# Substitutions in a minibinder against an SMI1-KNR4 protein

The target is the SMI1-KNR4 cell-wall protein from Lentzea.

Target sequence: MDLVDTWRALLGDVGKPAPQVDWAAVEAELGTALPADYRVLAENYPGLDIGQFLSVFHPVSSGPDEFSLREFAEQTLGNLRKLREDVPGLIPHPLHPEPGGVLPWGVTDNNDFLCWLRKGEPDEWPVVVTSVHEWWVHEGNMQSFLVGVLKREIVCPLFPDDFPDEDVVVESV

Starting binder sequence: GIPKDEFFLIVKYFSSLPITKEQFEKIVEKLVNDGLVNLSEDGYVSFSPLPKKESEEKIEKLDDLEYEVYLFAKNL

Backbone model:
């Protein structure tokens, strides 16, 4: 199954179109190319709220009170940098734009942050999940992480046992 | 668990609500008294799971800032 078919099978129809994305502008503002699985997701879906728990940010915000991917990443990275200054041993990864840094793309209602770990080419970036005091690496891309978690084929140890529900609902933000 | 001072910094930087150290310490004391959080003799904070019904009763009585701190504590 190609990237778009996999996303459609996993997420279904959310009833709202994806905003248009100027990828050159988005990637220039972030200072990095982004992986193909995310780009296909963002071309086909708006920002997402999965199971009323897991938010995936879109390059184009749904409104003035909602974060774009860049705004979310900048706020989260700013907070991580301040924490790193105060507690140097707590954060085991570099922080974007540092080489190999984590780049946030999502968050849970329990304040778990979902990031790319920018090791290697964008299409090979693994996912990192963190509650800040605990850090866990999924050895695979974003699509494999979301498929694995939502089909209960992998267990993210930071997530509660009751996520996802058997009939998880995916909504636009 | 983690040191209470490190837990404060996590809450301070990542909470959507502003919090002072004085407010944080009073809230942690309340969460410990409610049995939702443990604080060790050497100053480590950890989460204290209660039966769902008991925890829900205590959580319902928390104000917004107390609930925010509780949410961070659940991940400890």
């Amino acid at each position: 199954m190609d990237l778009v078919d996999t996303w459609r099978a996993l997420l279904g129809d959310v009833g709202k179109p994806a905003p248009q994305v100027d990828w050159a502008a988005v990637e220039a503002e972030l200072g990095t190319a982004l992986p193909a699985d995310y780009r296909v997701l963002a071309e086909n879906y708006p920002g997402l709220d999965i199971g009323q728990f897991l938010s995936v940010f879109h390059p184009v915000s749904s409104g003035p009170d909602e974060f774009s991917l860049r705004e979310f990443a900048e706020q989260t990275l700013g907070n991580l940098r301040k924490l790193r200054e105060d507690v140097p041993g707590l954060i085991p990864h570099p922080l974007h734009p540092e080489p190999g840094g984590v780049l946030p793309w999502g968050v849970t209602d329990n304040n778990d942050f979902l990031c790319w770990l920018r090791k290697g080419e964008p299409d090979e970036w693994p996912v990192v999940v963190t509650s800040v005091h605990e850090w866990w690496v999924h050895e695979g891309n974003m699509q494999s992480f979301l498929v694995g978690v939502l089909k209960r084929e992998i267990v993210c140890p930071l997530f509660p046992d009751d996520f996802p529900d058997e009939d998880v609902v995916v909504e636009s933000v | 668990g983690i040191p209470k001072d490190e837990f404060f910094l996590i809450v301070k930087y990542f909470s959507s609500l502003p919090i002072t150290k004085e407010q944080f310490e009073k809230i942690v004391e309340k969460l410990v008294n409610d049995g939702l959080v443990n604080l060790s003799e050497d100053g480590y904070v950890s989460f204290s799971p209660l039966p769902k019904k008991e925890s829900e009763e205590k959580i319902e009585k928390l104000d917004d800032l107390e609930y925010e701190v509780y949410l961070f504590a659940k991940n400890l």

All structures and binding outcomes described here are computed predictions, not measurements.

## Step 1: F14M + L71N

Binder Phe14, in helix 1, rests against target Asn79, Leu80, Phe113 and Val132, while Leu71 in binder helix 4 grazes target Asp109 and Asn110. What happens when they become methionine and asparagine?

Prediction: The pair is predicted to strengthen binding and becomes the running best. Met14 keeps the old contacts and adds target Leu83, and Asn71 hydrogen-bonds to the backbone of target Asp109. Binder Lys74 gains a hydrogen bond to target Asn110, and binder Leu9 takes over from Glu6 against target Val87. A flexible methionine may fit the hydrophobic patch better, or the new hydrogen bonds may be responsible.

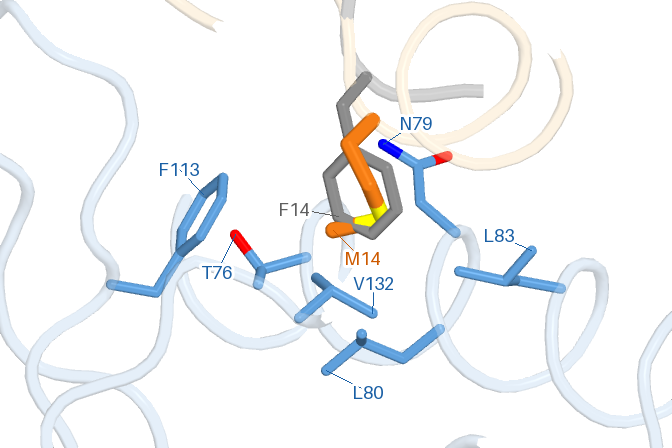
F14M is shown with the old side chain gray, the new one orange, and target residues including Leu80, Leu83 and Phe113 blue. Only one of the repeated predictions is pictured each time, with dashes for its possible hydrogen bonds; only those that persist from model to model count as bonds in the text.

## Step 2: E6N + M14Q + L76F

Binder Glu6, in helix 1, brushes target Leu90 and His133. Binder Met14 occupies the hydrophobic patch, and the binder's terminal Leu76 leans on target His133. How do asparagine, glutamine and phenylalanine fare in their places?

Prediction: Binding is predicted to weaken greatly, so the running best stands. The variant cannot be placed reliably on the target. Burying a polar glutamine among hydrophobic residues is one plausible cost.

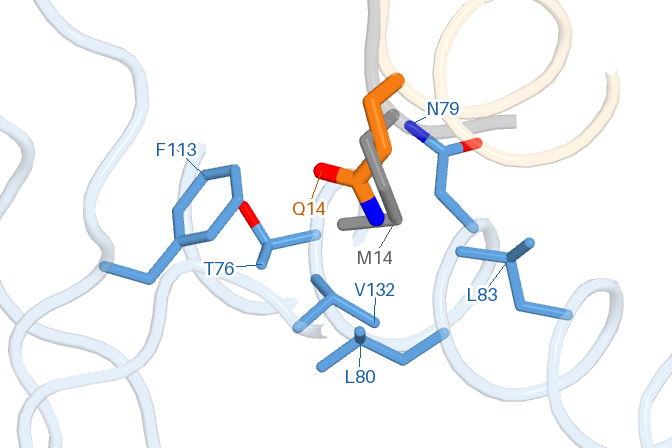
M14Q is shown with target Leu80, Leu83, Phe113 and Val132.

## Step 3: E6Y + E68R + F72Y

Binder Glu6 lies at the fringe of target Leu90 and His133. In binder helix 4, Glu68 just reaches target Asn111 and Phe72 rests against it. What do two tyrosines and a charge reversal do?

Prediction: They are predicted to weaken binding sharply and are dropped. Tyr6 meets target Val87, while Arg68 and Tyr72 touch target Asn111 much as their predecessors do. These contacts do not explain the loss.

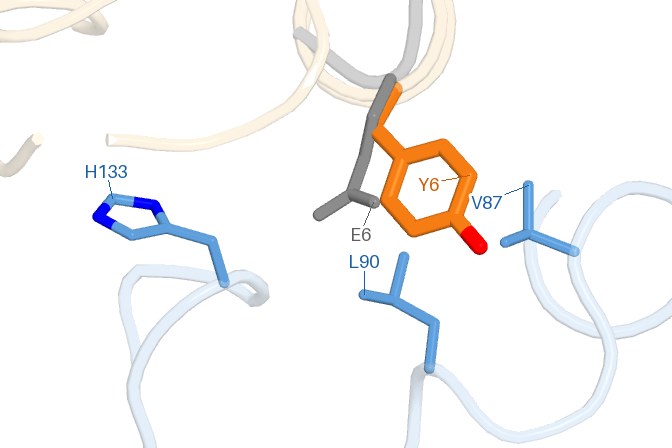
E6Y is shown with target Val87, Leu90 and His133.

## Step 4: L76H

Leu76, in the loop that ends the binder, sits against target His133. What if it alone changes, to histidine?

Prediction: This substitution is predicted to weaken binding greatly, and leucine stays. His76 still touches target His133. Binder Glu6 and Ile10 gain contacts with target Val87 and Leu83, and binder Glu68 hydrogen-bonds to target Asn111, but binder Lys74 loses its hydrogen bond to target Asn110. The site may prefer a nonpolar side chain, although the contacts offer no clear explanation.

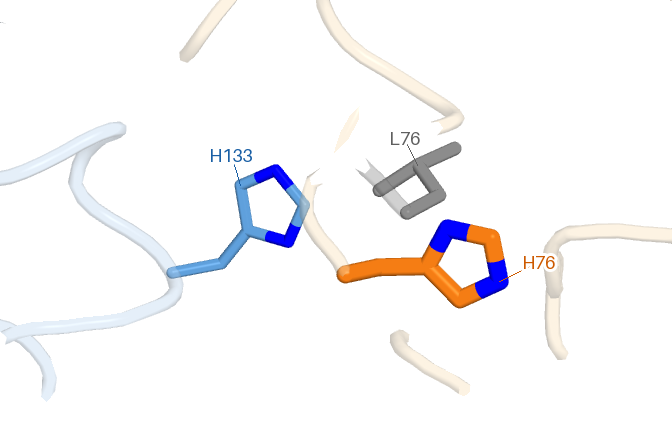
L76H is shown with target His133.

## Step 5: K12F + E25D + A73S

Binder Lys12, Glu25 and Ala73, in helices 1, 2 and 4, make no lasting contact with the target. Does it matter if they become phenylalanine, aspartate and serine?

Prediction: Together they are predicted to strengthen binding, and all three join the running best. None of the new residues steadily touches the target either. An indirect effect on the binder's helices is possible, but the contacts do not account for the gain.

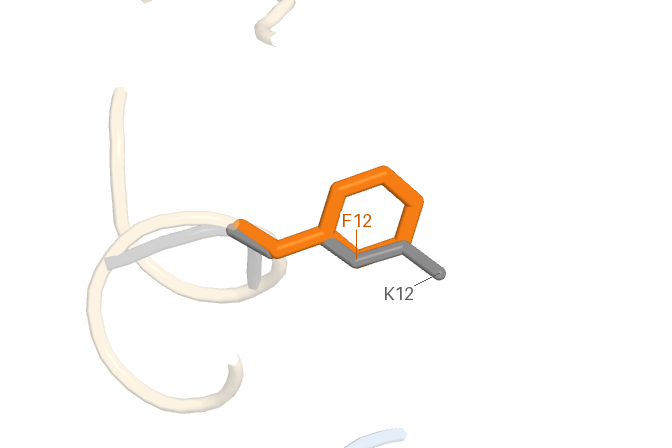
K12F is shown, with no target residue near enough to draw.

## Step 6: I2V + L9Y + I10E

Ile2, in the binder's opening loop, touches target His133. In binder helix 1, Leu9 meets target Val87, and Ile10 meets target Val132 and His133. What follows from valine, tyrosine and glutamate here?

Prediction: The set is predicted to weaken binding by a wide margin and is discarded. Val2 keeps its contact, Tyr9 spans target Asp86 and Val87, and Glu10 hydrogen-bonds to target His133 but leaves target Val132. That bond may not repay the cost of putting a charge beside a hydrophobic surface.

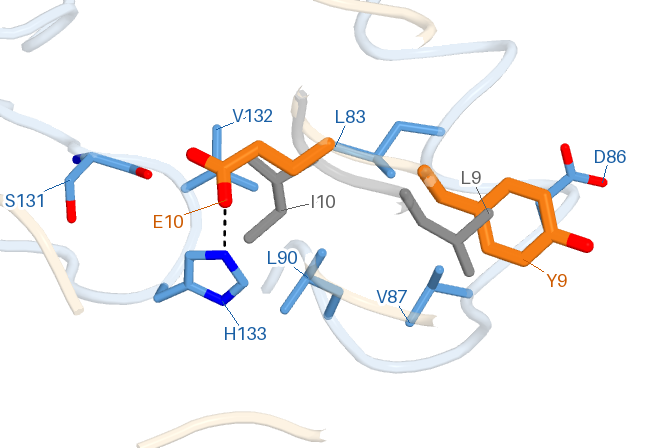
I10E and L9Y are shown with target Asp86, Val87, Val132 and His133.

## Step 7: L9W + Y13W + M14T

Binder Tyr13, in helix 1, lies along target Lys82, Leu83 and Asp86, hydrogen-bonding to Asp86 and, through the backbone, to target Asn79. Binder Leu9 touches target Val87, and binder Met14 covers target Asn79, Leu80, Leu83 and Phe113. How do two tryptophans and a threonine compare?

Prediction: Binding is predicted to weaken severely, and the running best is retained. No dependable bound structure emerges. The tryptophans may crowd the target helix, and threonine may be too short and polar for the patch.

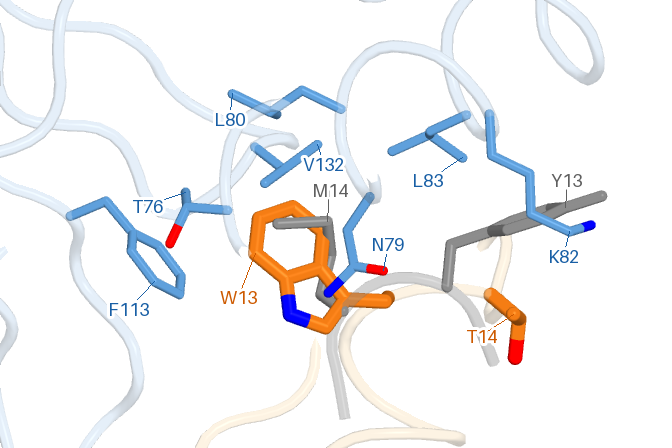
Y13W and M14T are shown with target Asn79, Lys82, Leu83 and Phe113.

## Step 8: M14N + L76H

Binder Met14 lies on the patch around target Leu80 and Phe113, and binder Leu76 adjoins target His133. What comes of pairing asparagine at 14 with histidine at 76?

Prediction: The pair is predicted to weaken binding greatly and is not kept. The binder's placement is too uncertain to read contacts. L76H causes a large predicted loss by itself in step 4, so the share due to the short, polar asparagine is unknown.

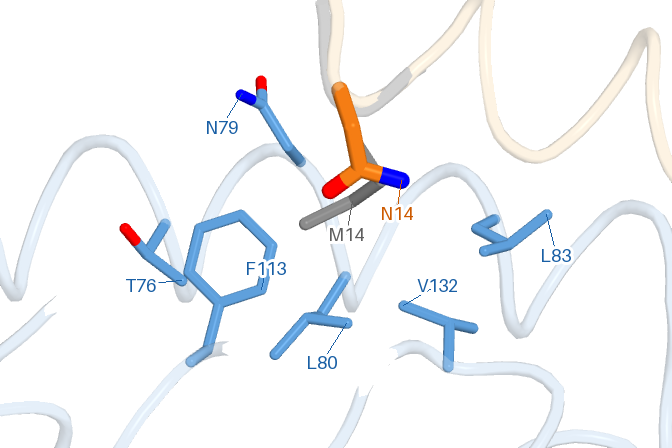
M14N is laid onto the earlier design's pose, with target Leu80, Leu83 and Phe113.

## Step 9: L50M

Leu50 sits in a binder loop without any steady target contact. What does methionine do there?

Prediction: Predicted binding is about the same, and the running best keeps leucine. Met50 does not engage the target either, so this conservative exchange probably leaves the interface undisturbed.

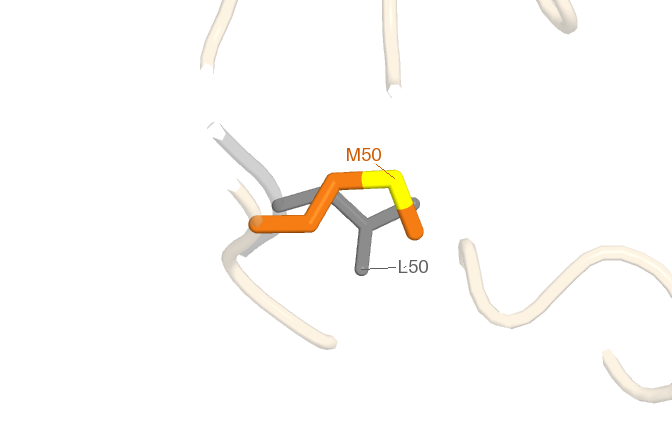
L50M is shown, with no target residue within drawing range.

## Step 10: E6Q + L9P + I10R

Along binder helix 1, Glu6 skims target Leu90 and His133, Leu9 touches target Val87, and Ile10 rests on target Val132 and His133. What if they become glutamine, proline and arginine?

Prediction: These substitutions are predicted to weaken binding drastically, and none is adopted. The model finds no convincing arrangement for the complex. Proline lacks the backbone hydrogen-bond donor a helix needs, and arginine brings charge to a nonpolar contact, so either could contribute.

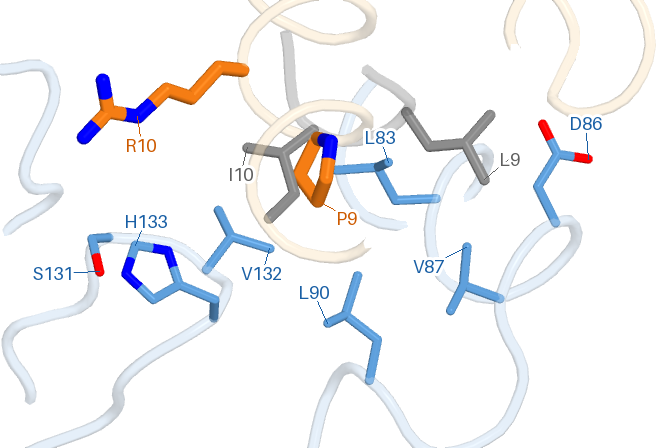
I10R and L9P are shown with target Leu83, Val87, Val132 and His133.

## Step 11: N33K

Asn33, in binder helix 2, has no regular partner on the target. Does a positively charged lysine make a difference?

Prediction: Binding is predicted to be essentially unchanged, and asparagine stays. Lys33 finds no steady partner either, so its charge is probably too remote to matter.

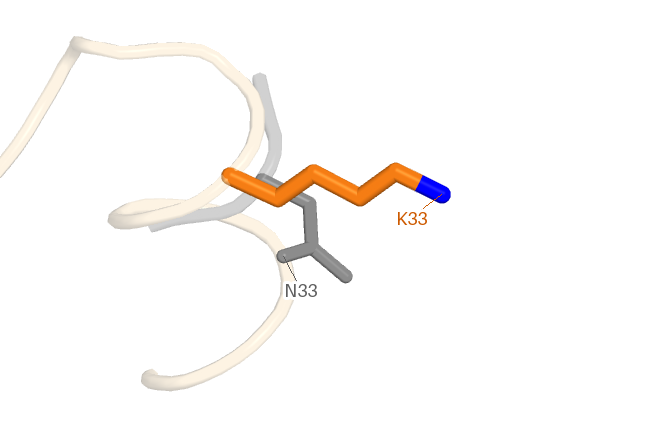
N33K is shown, with no target residue close enough to appear.

## Step 12: K26S

Lys26, also in binder helix 2, makes no sustained target contact. What is the effect of a small, neutral serine?

Prediction: Little changes in predicted binding, and the running best carries on with lysine. Ser26 also stays out of the interface, which suggests that the charge here contributes little.

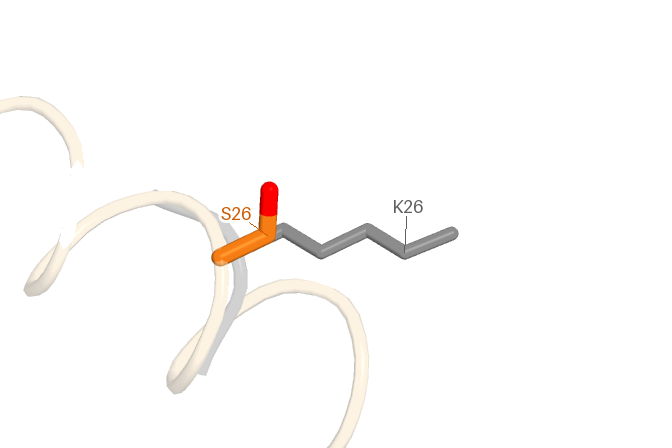
K26S is shown, with no target residue near enough to include.

## Step 13: Y13L + M14I

Binder Tyr13 contacts target Lys82 and Leu83 and hydrogen-bonds to target Asp86, while binder Met14 reaches target Asn79, Leu80, Leu83 and Phe113. How do leucine and isoleucine perform here?

Prediction: The pair is predicted to weaken binding greatly and is set aside. Leu13 keeps target Lys82, Leu83 and the backbone bond to Asn79, but loses Asp86. Ile14 reaches only target Leu83 and Phe113. Binder Glu6 gains target Val87, and binder Lys74 leaves target Asn110. Hydrophobicity alone seems insufficient: leucine has no hydroxyl to offer, and branched isoleucine lacks methionine's reach.

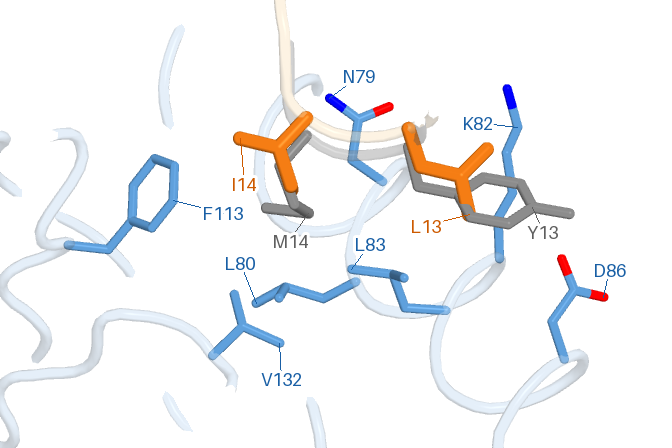
M14I and Y13L are shown with target Leu80, Leu83, Asp86 and Phe113.

## Step 14: Y13V + M14Y + L76T

Binder Tyr13 bonds to target Asp86, binder Met14 fills the patch by target Phe113, and binder Leu76 meets target His133. What results from valine, tyrosine and threonine in their places?

Prediction: Binding is predicted to weaken steeply, leaving the running best in place. There is no trustworthy model of the contacts. Valine cannot replace the hydroxyl's bond, tyrosine may be too bulky at 14, and threonine offers less nonpolar surface, but their effects cannot be separated.

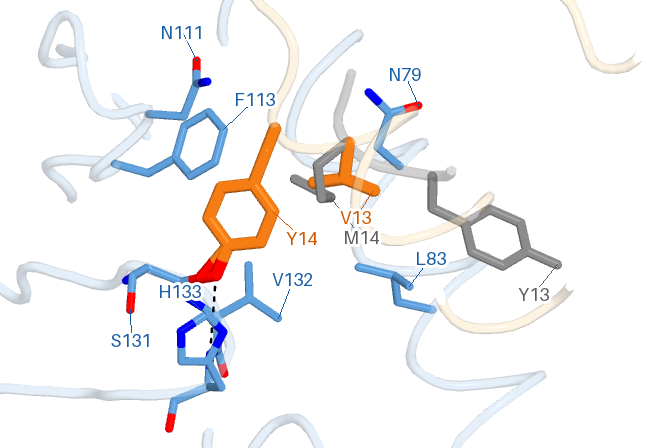
M14Y and Y13V are shown with target Asn79, Leu83, Phe113 and Val132.

## Step 15: Y13P + E68Q

Binder Tyr13 runs along the target helix from Asn79 to Asp86, and binder Glu68 lightly touches target Asn111. What do proline and glutamine bring?

Prediction: They are predicted to weaken binding severely and are rejected. The bound position is unresolved. Proline is the likelier cause, since it removes the ring and hydroxyl and may distort binder helix 1.

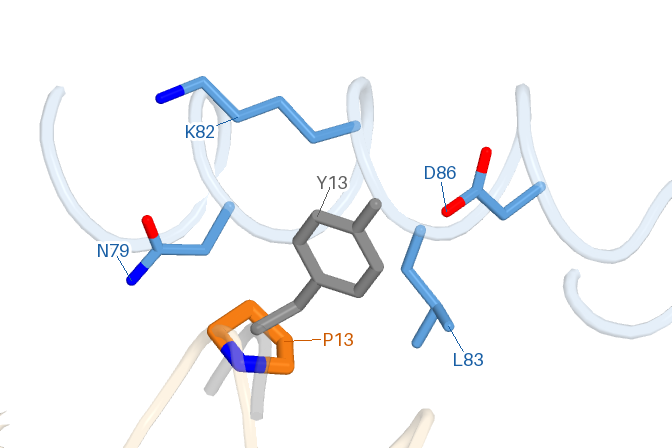
Y13P is laid onto the earlier design's pose, with target Asn79, Lys82, Leu83 and Asp86.

## Step 16: E6L

Binder Glu6 makes only glancing contact with target Leu90 and His133. What happens with leucine there?

Prediction: E6L is predicted to strengthen binding and enters the running best. Leu6 settles against target Leu90, and binder Asn75 gains a hydrogen bond to target His133, although binder Leu9 loses target Val87. A nonpolar side chain probably suits this hydrophobic edge better than a carboxylate does.

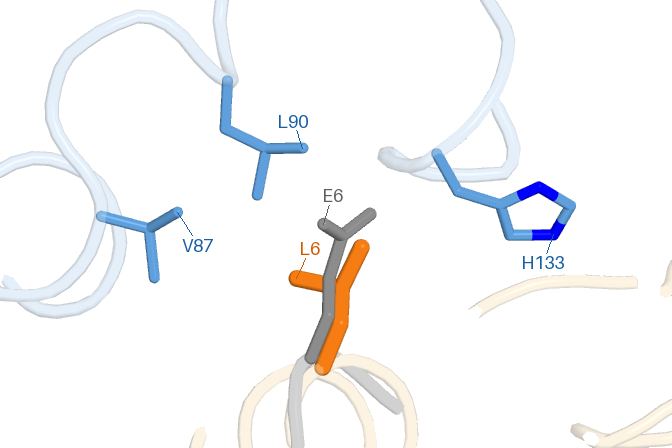
E6L is shown with target Val87, Leu90 and His133.

## Step 17: I10V + L76Y

Binder Ile10 touches target Val132 and His133, and binder Leu76 shares that histidine. How does the design respond to a smaller valine and a larger tyrosine?

Prediction: Binding is predicted to weaken, so neither is carried forward. Val10 keeps only target Val132. Tyr76 stays on target His133 and hydrogen-bonds to the backbone of target Ser131. Binder Met14 gains target Val132, but binder Asn75 loses a hydrogen bond to target His133. A looser fit around that histidine may outweigh the gains.

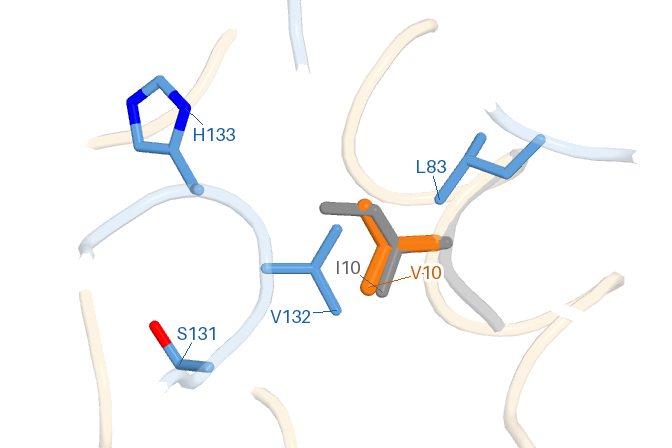
I10V is shown with target Leu83, Ser131, Val132 and His133.

## Step 18: M14L + F72K

Binder Met14 spans target Asn79, Leu80, Leu83 and Phe113, and binder Phe72 lies against target Asn111. What if they become leucine and lysine?

Prediction: The pair is predicted to weaken binding, and the running best holds. Lys72 still meets target Asn111, but Leu14 keeps only target Asn79, and binder Ile10 loses target Val132. Reduced hydrophobic contact is the likely reason, though the lysine may contribute.

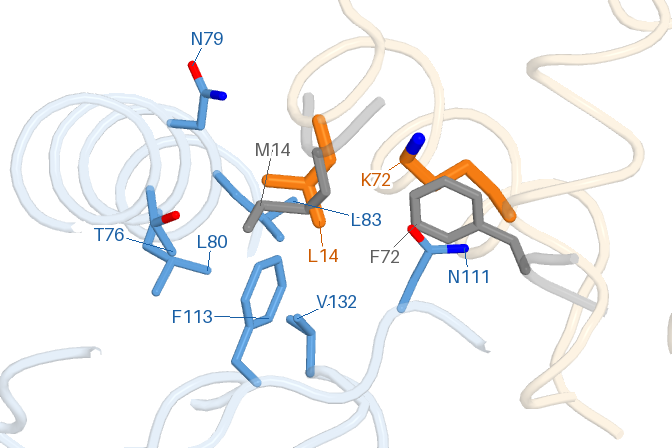
M14L and F72K are shown with target Asn79, Leu80, Asn111 and Phe113.

## The overall best: E6L + K12F + F14M + E25D + L71N + A73S

The best design combines steps 1, 5 and 16, which together are predicted to strengthen binding greatly over the start. Its interface is modelled with confidence.

Final binder sequence: GIPKDLFFLIVFYMSSLPITKEQFDKIVEKLVNDGLVNLSEDGYVSFSPLPKKESEEKIEKLDDLEYEVYNFSKNL

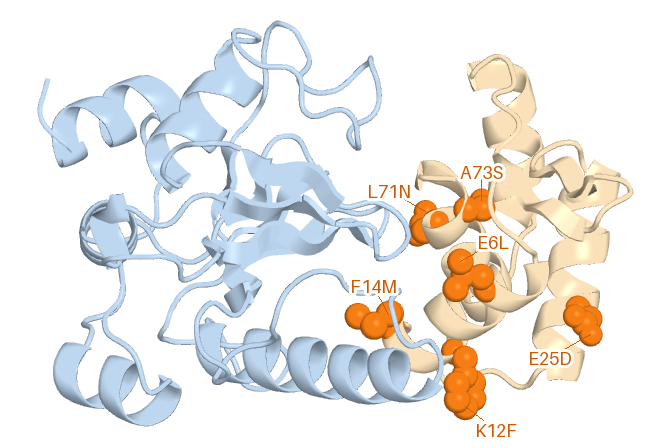
The whole final complex is shown with the target pale blue, the binder pale orange and the side chains that differ from the start as orange spheres.

## What does this target want from a binder?

In binder helix 1, the predictions favor a nonpolar face: Leu6 against target Leu90, Ile10 against target Val132 and His133, and a long, flexible Met14 across target Leu80, Leu83 and Phe113. Beside them, binder Tyr13 supplies a ring for target Lys82 and Leu83 and a hydroxyl for target Asp86. Of these preferences, only Leu6 rests on a single substitution.

At the binder's other end, they favor a polar Asn75, which hydrogen-bonds to target Asn110, Asp112 and His133. Binder Phe72 and Lys74 lie against target Asn111 and Asn110, while the binder's aliphatic Ile2 and Leu76 both touch target His133.

The predictions argue against histidine at binder position 76. With less certainty, because the substitutions come in groups, they also disfavor proline in helix 1, a charge at 10, loss of the tyrosine at 13, and polar, branched or aromatic replacements for Met14. Binder positions 26, 33 and 50 appear tolerant of the substitutions tried.